Substitutions in an antibody Fv against a DUF1330 domain-containing protein from Myxococcia

Target sequence: MPTYLSAIITVKNPEKLKEYISQVPATMAPFGATLVFRGKVHTVLNGEEKHHIEAVFSFESAAKIEAWYQSDAYQSLIPVRDEGANMTISILEGF

Starting Fv: VH: EVKLVESGPELKKPGETVKISCKASGFKLTYDKVNWVKQAPGKGLKWMGWILVDLELDTYADDFKGRFAFSLETSASTAYLQINNLKNEDTATYFCARNGALSTYFDYWGQGTTLTVSS VL: DIVMTQAPATLSVTPGDRVSLSCRASQSVSYLLYWYQQKSHESPRLLLKYISELASGIPSRFSGSGSGSDFTLTINSVEPEDVGMYYCQNSKSQPWTFGGGTKLEIK

Backbone model:
């Protein structure tokens, strides 16, 4: 069963976020990731909005996600990520 | 058939503006990047930049900052390249090319739009 | 900017020859190296991705090798339809750059 990577994103610096987004795909490709969707929050129906963009990726396993996150290629992007946005990044297991 | 279809050839004079379209046929652009690539007559390929469809973020190679603008008509799965204040050196074939959401290679290319700028 | 240098500029061959085209990057591009073929009056088409992975529909006579900054496209047995320009491209950092190309022609 696929495991998911969830990213909930609040933009801080659009130019830095663009720099990050342009480079992330290359780090994910070796780990077999698939983009499930990415979208902007249109309307909050209930609860407190803290983020503007949500993205979900599918991976073969949680181990693949952990290996990707800890890879030198991805880790090198963390400074520009943190300049560009506040992100909560989670591993989700499907039921 | 899945392809990118560009608008037809353009003949322009210096100082004019041109807008080249690139339409996805047989599929819809969603999370893709649409890239633009210039090929001057008898020359190689030069990457101009891209526009990211879902976030509408764009970036330009340094040589193409200023007179060049990328845009989208998302409902029509169409990307545009606009070139303002045309110069003779803008004479070239312009290709659109897409890379998927998580790829950085160009798997689909438009047929190219030939632009001639002459007095 | 990463400079991609291709050699030779022109390669004249006989059908059936095994040929190799060189692509060198001014700094490591890791595995983010791609090859394209452009026939006369056509748009480029993807040949190889990630150094050595054949794109869909590409004949097995094409292969790729190399690592880091030194790469090779090999055509095992050249066919007349292979005439055209061959470009390498990296996506390690922006601006994404192409090599100057190698022209393959039949004697």
């Amino acid at each position: 069963m696929p495991t998911y990577l969830s990213a909930i994103i609040t933009v801080k610096n659009p130019e830095k976020l663009k720099e990050y987004i342009s480079q992330v795909p290359a780090t994910m490709a070796p780990f077999g990731a698939t983009l499930v969707f990415r979208g902007k929050v249109h309307t909050v129906l209930n609860g407190e909005e803290k983020h503007h963009i949500e993205a979900v990726f599918s991976f073969e396993s949680a181990a693949k996600i952990e290996a990707w996150y800890q890879s030198d290629a991805y880790q090198s992007l963390i400074p520009v990520r943190d300049e560009g946005a506040n992100m909560t990044i989670s591993i989700l297991e499907g039921f | 058939e899945v392809k990118l279809v560009e608008s037809g050839p353009e003949l322009k004079k210096p100082g004019e503006t041109v807008k080249i379209s690139c339409k996805a046929s047989g599929f819809k652009l969603t999370y893709d990047k649409v890239n633009w690539v210039k090929q001057a007559p008898g020359k190689g390929l030069k990457w101009m930049g891209w526009i990211l469809v879902d976030l509408e973020l764009d970036t330009y190679a340094d040589d193409f900052k200023g007179r060049f603008a990328f845009s989208l008509e998302t409902s029509a799965s169409t990307a545009y390249l606009q070139i303002n204040n045309l110069k003779n050196e803008d004479t070239a074939t312009y290709f659109c090319a897409r890379n998927g959401a998580l790829s950085t290679y160009f798997d689909y290319w438009g047929q190219g739009t030939t632009l001639t700028v002459s007095s | 900017d990463i400079v991609m240098t291709q050699a030779p500029a022109t390669l004249s061959v006989t059908p059936g020859d095994r040929v190799s085209l060189s692509c060198r990057a001014s700094q490591s591009v890791s595995y983010l190296l791609y090859w394209y073929q452009q026939k006369s009056h056509e748009s480029p088409r993807l040949l190889l991705k990630y150094i050595s992975e054949l794109a869909s529909g590409i004949p097995s006579r094409f292969s790729g090798s190399g690592s880091g900054s030194d790469f090779t496209l090999t055509i095992n047995s050249v066919e007349p339809e292979d005439v055209g320009m061959y470009y390498c491209q990296n996506s390690k950092s922006q601006p994404w750059t192409f090599g100057g190309g190698t022209k393959l022609e039949i004697k």

The site on this DUF1330 protein combined a helical stretch, from Leu17 to Pro30, with loop residue Ala33 and strand residues Thr34 to Arg38, Ile53 and Phe57. Binder residues are marked HC (heavy chain) or LC (light chain), and unmarked residues belong to the target. Numbering is sequential along each chain and follows no antibody scheme. All structures and outcomes here were computed, and none was measured.

In the starting model, the HC CDR2 loop spanned Lys18, Ile21 and Arg38, while HC CDR3 lay between helix and strands. LC CDR1 met Ala26 and Pro30. Each candidate was made from the running best, initially the starting design, and compared with it.

The HC Thr59→Tyr candidate looked like a step backward in the prediction. The threonine had only grazed Lys18, and the larger tyrosine found no lasting partner on the target. A hydrogen bond appeared elsewhere, between LC Gln94 and Ser22, so the contacts did not readily explain the loss. The substitution was dropped.

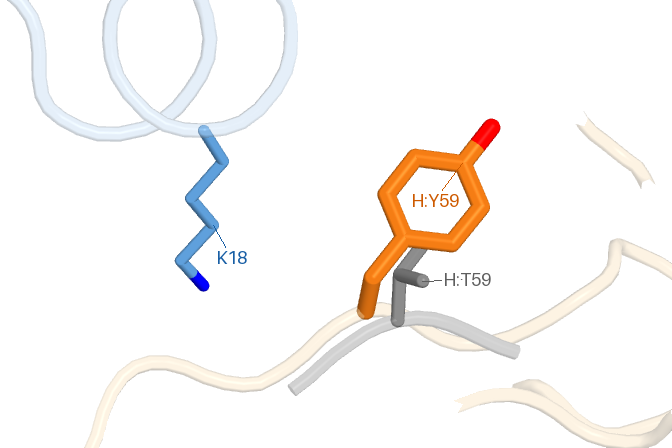
HC Thr59→Tyr beside Lys18, with the old side chain in gray, the new one in orange and the target in blue. In every panel, a dashed line is a polar contact in that particular model; the discussion ignores those that don't recur across predictions.

Modelling HC Tyr31→Trp with HC Thr59→Val suggested poorer binding. HC Tyr31 had rested against Leu35, Phe37 and Arg38, whereas the candidate could not be placed reliably on the target. The bulkier indole may have fitted that strand surface badly, although the valine could also have been responsible. Neither was kept.

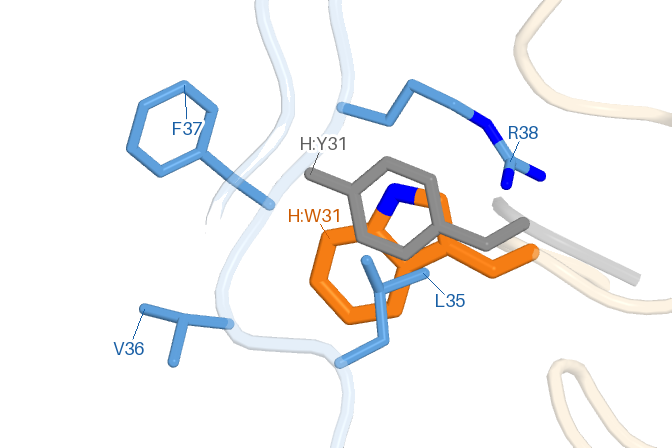
HC Tyr31→Trp with target residues Leu35, Val36, Phe37 and Arg38.

With HC Leu55→Gly and LC Tyr31→Arg, predicted binding dropped sharply. The leucine had packed against Arg38 and Ile53, and the tyrosine had lain on Pro30 while hydrogen bonding to the Ala26 backbone. No dependable complex emerged. Glycine leaves no side chain for packing and arginine lacks the aromatic ring, so either could have cost support. Both were discarded.

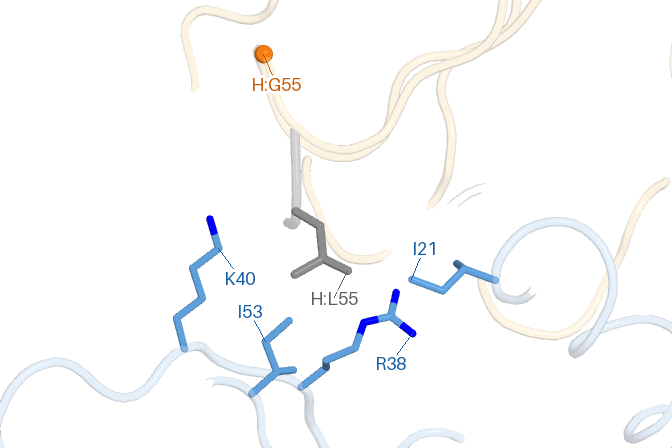
HC Leu55→Gly, laid onto the earlier design's pose, with Ile21, Arg38, Lys40 and Ile53.

Introduced alone, HC Asp58→Ile was a predicted setback for binding. The backbone hydrogen bond to Lys18 survived, which pointed to the side chain as the cause. A negative charge near that lysine may have been useful, and isoleucine could not supply one. The aspartate stayed.

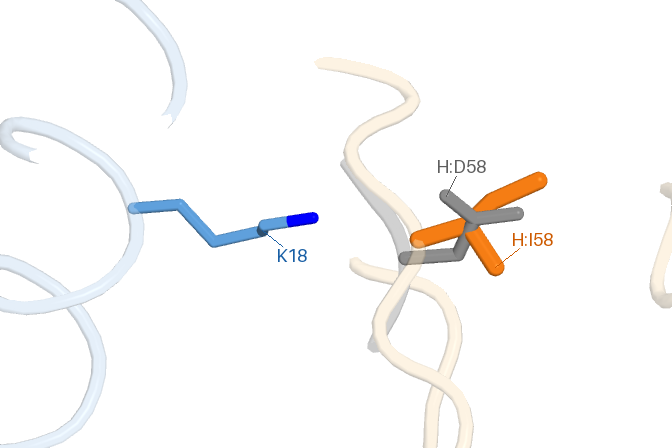
HC Asp58→Ile next to target Lys18.

The HC Lys33→Arg candidate looked like a wash in the model. Both side chains merely brushed Ile21, Ser22 and Pro25, so exchanging one long, positive residue for another apparently changed little. The starting design remained the running best.

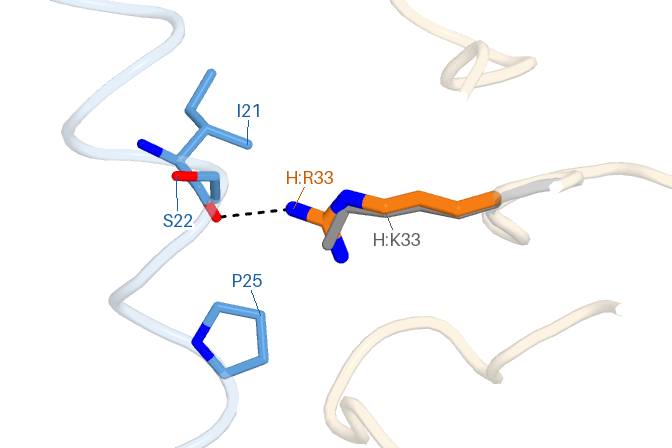
HC Lys33→Arg with Ile21, Ser22 and Pro25 of the target.

The calculation for HC Asp58→Arg with LC Tyr31→Arg suggested much poorer binding. The original residues had engaged Lys18 at one end of the helical stretch and Ala26 and Pro30 at the other, but the candidate's position was uncertain. Charge reversal near Lys18 may have been repulsive. LC Arg31 had now figured in two large losses, though never alone. The pair was rejected.

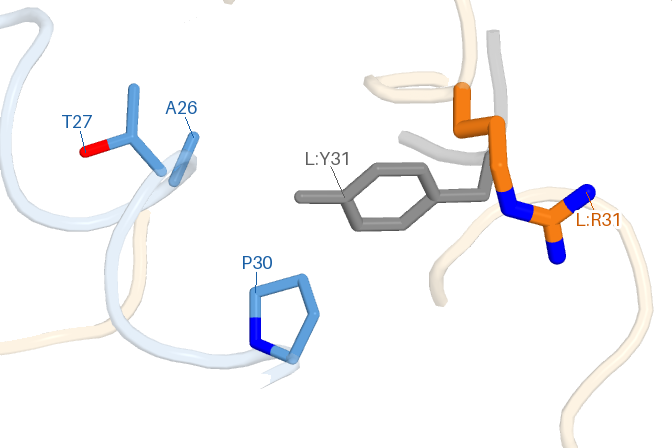
LC Tyr31→Arg with target residues Ala26, Thr27 and Pro30.

When HC Thr59→Ile and HC Leu102→Gly were tried, modelled binding fell steeply. HC Leu102 had nestled among Pro25, Met28, Ala33, Thr34 and Phe57, and no trustworthy arrangement was found for the candidate. Emptying that largely nonpolar patch seemed the likelier cause, since HC Thr59 had hardly touched the target, but the effects were not separated. Neither change was retained.

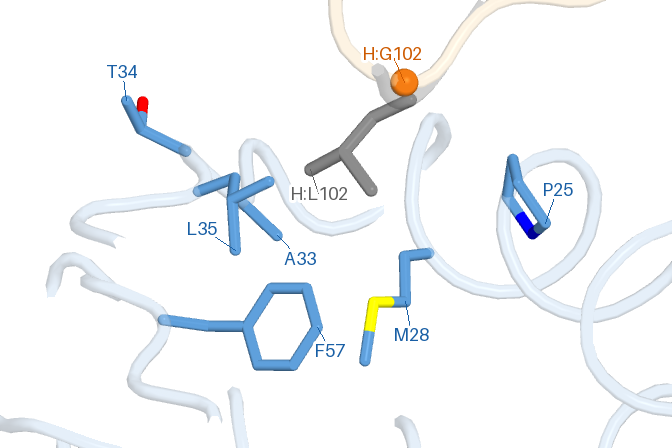
HC Leu102→Gly, laid onto the earlier design's pose, among Pro25, Met28, Ala33, Thr34, Leu35 and Phe57.

Introduced together, HC Leu55→Lys and LC Leu32→Phe were a large setback for predicted binding. HC Leu55 had leaned on Arg38 and Ile53, and LC Leu32 on Ala26, while their replacements could not be located with confidence. Lysine may have been repelled by Arg38, and phenylalanine may have crowded the helix. Both leucines stayed.

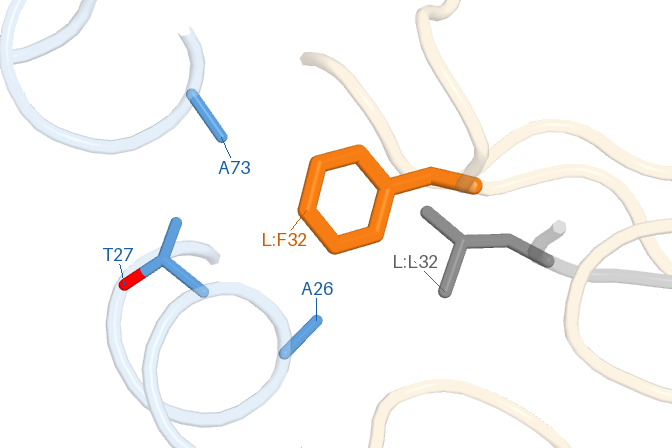
LC Leu32→Phe with target residues Ala26, Thr27 and Ala73.

The LC Leu32→His candidate looked like a long step backward in the prediction. The leucine had made a simple nonpolar contact with Ala26, and this substitution alone left the binding mode unresolved. A rigid, more polar ring probably suited that spot less well than an aliphatic side chain. It was not carried forward.

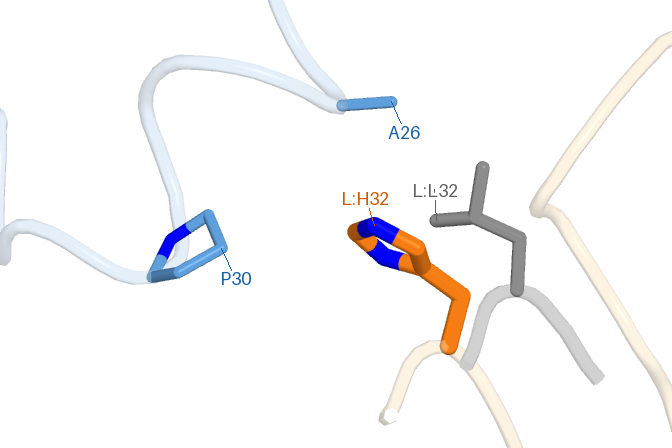
LC Leu32→His near Ala26 and Pro30 of the target.

Modelling HC Leu52→Arg with HC Ser103→Thr pointed to far poorer binding. The leucine had covered Ile21 and the serine had skimmed Pro25, but the new contacts could not be established. Burying a charge against isoleucine would be costly, although the threonine's extra methyl group might also have interfered. The running best was unchanged.

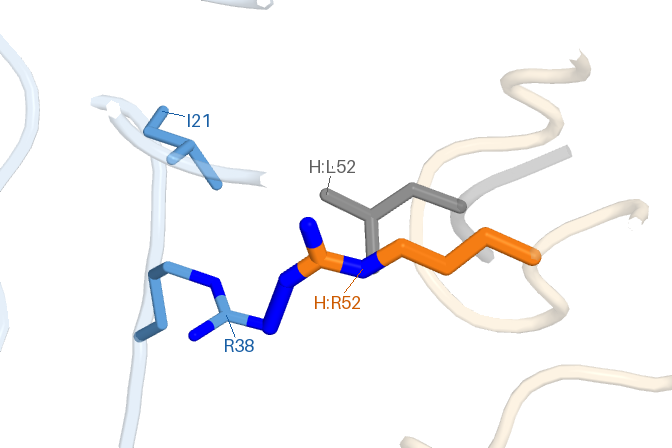
HC Leu52→Arg with target residues Ile21 and Arg38.

With HC Asp54→Tyr and HC Leu57→Arg, binding dropped heavily, according to the model. The aspartate had formed a salt bridge with Arg38, and the leucine had lain along Lys18. The candidate had no convincing placement, plausibly because it removed a negative charge and added a positive one opposite two basic residues. Both substitutions were set aside.

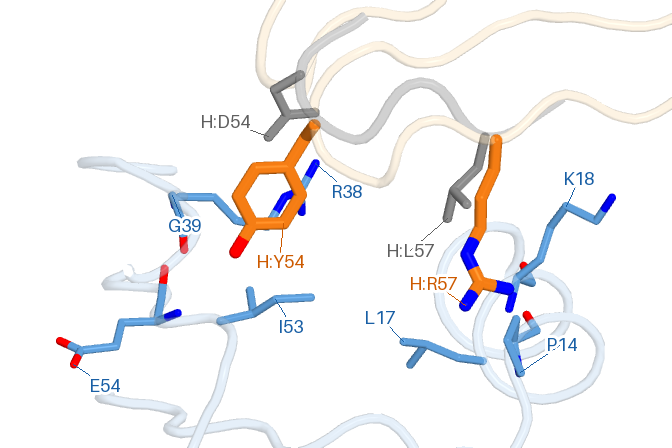
HC Leu57→Arg and HC Asp54→Tyr, laid onto the earlier design's pose, with target residues including Leu17, Lys18, Arg38 and Ile53.

Introduced into this binder, HC Ala101→Pro and HC Ser103→Ala were a predicted improvement. Proline kept the packing against Leu35, the faint contact from HC position 103 to Pro25 disappeared, and LC Tyr50 came to rest on Ala29. Proline may have stiffened the loop around HC Leu102, but neither substitution was tested alone. Both entered the running best.

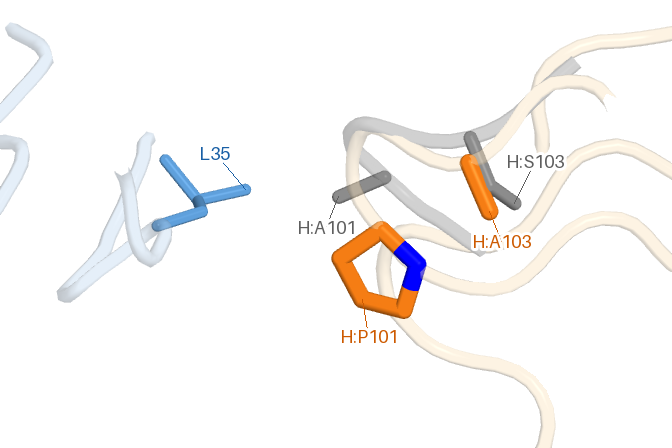
HC Ala101→Pro and HC Ser103→Ala with target Leu35.

The candidate carrying HC Lys33→Phe and LC Gln94→Pro looked like an improvement in the model. Where the lysine had only skirted Pro25, phenylalanine packed against Ile21. The proline, like the glutamine, scarcely reached Ser22. Elsewhere, LC Trp96 gained contact with Ser22 and HC Trp50 regained its starting contact with Lys18, while HC Leu102 lost Pro25. A nonpolar ring plausibly suited Ile21, though the credit could not be divided. This candidate became the running best.

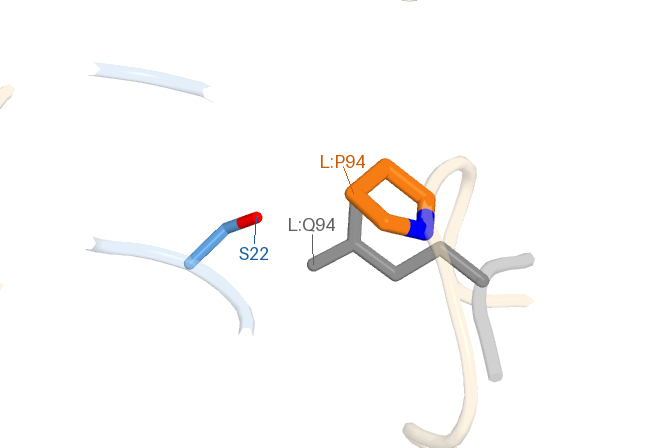
LC Gln94→Pro beside target Ser22.

The calculation for HC Asp54→Tyr alone suggested much poorer binding. Tyrosine could not reproduce the aspartate's salt bridge to Arg38, and the complex was no longer well defined. With no second substitution to blame, this supported the inference that the charge pair mattered. The aspartate was retained.

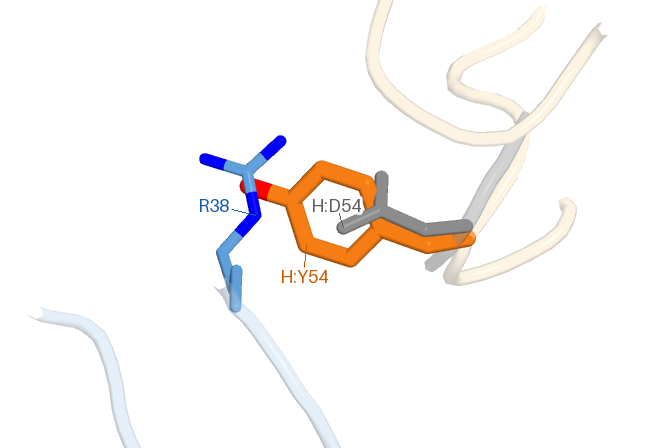
HC Asp54→Tyr, laid onto the earlier design's pose, with target Arg38.

When LC Pro95→Phe was tried, predicted binding rose. Neither residue made persistent contact with the target, so direct contacts did not explain the gain. Removing the proline may have let LC CDR3 settle differently around its neighbours, LC Pro94 and LC Trp96. The substitution was kept.

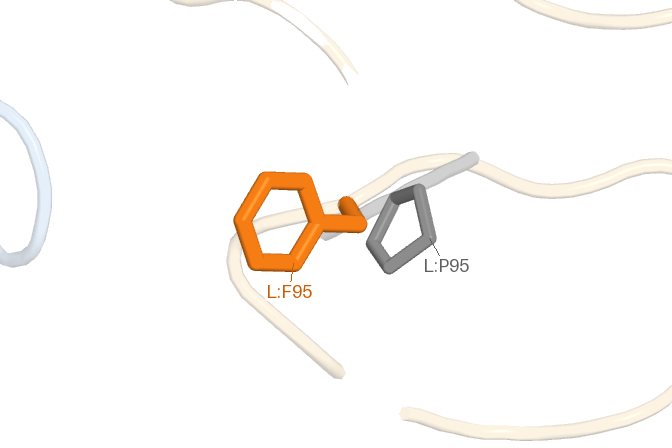
LC Pro95→Phe, with no target residue near enough to be drawn.

That candidate was the best overall, carrying HC Lys33→Phe, HC Ala101→Pro, HC Ser103→Ala, LC Gln94→Pro and LC Pro95→Phe. It was predicted to bind far better than the starting design, although confidence in its interface was only moderate. In its model, LC Pro94 packed against Glu19 and Gln23, HC Asp58 added a salt bridge to Lys18, and HC Tyr31 hydrogen bonded to the Arg38 backbone.

Final Fv: VH: EVKLVESGPELKKPGETVKISCKASGFKLTYDFVNWVKQAPGKGLKWMGWILVDLELDTYADDFKGRFAFSLETSASTAYLQINNLKNEDTATYFCARNGPLATYFDYWGQGTTLTVSS VL: DIVMTQAPATLSVTPGDRVSLSCRASQSVSYLLYWYQQKSHESPRLLLKYISELASGIPSRFSGSGSGSDFTLTINSVEPEDVGMYYCQNSKSPFWTFGGGTKLEIK

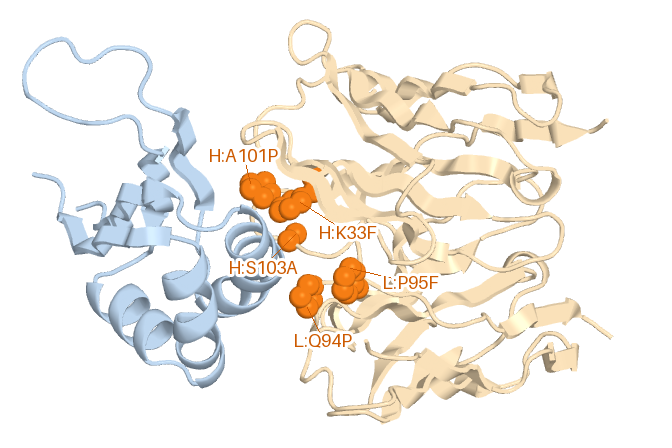
The whole final complex, with the target in pale blue, the binder in pale orange and the side chains changed from the start as orange spheres.

Overall, the predictions favored acidic residues opposite the target's basic ones, with HC Asp54 facing Arg38 and HC Asp58 facing Lys18, and an aliphatic LC Leu32 against Ala26. Single substitutions supported each of these. On the weaker evidence of paired changes, they favored nonpolar packing from HC Phe33 and HC Leu52 on Ile21, HC Leu55 on Ile53, HC Leu57 along Lys18, HC Pro101 on Leu35 and HC Leu102 on Phe57, along with tyrosine at position 31 of both chains. Loop shape also seemed to count, with LC Phe95 preferred despite making no steady contact.

The changes to avoid, as predicted, were losing either aspartate, placing a ring at LC position 32 and putting tyrosine at HC position 59. Less certainly, the models also disfavored new positive charges in HC CDR2 and cutting the packing leucines back to glycine.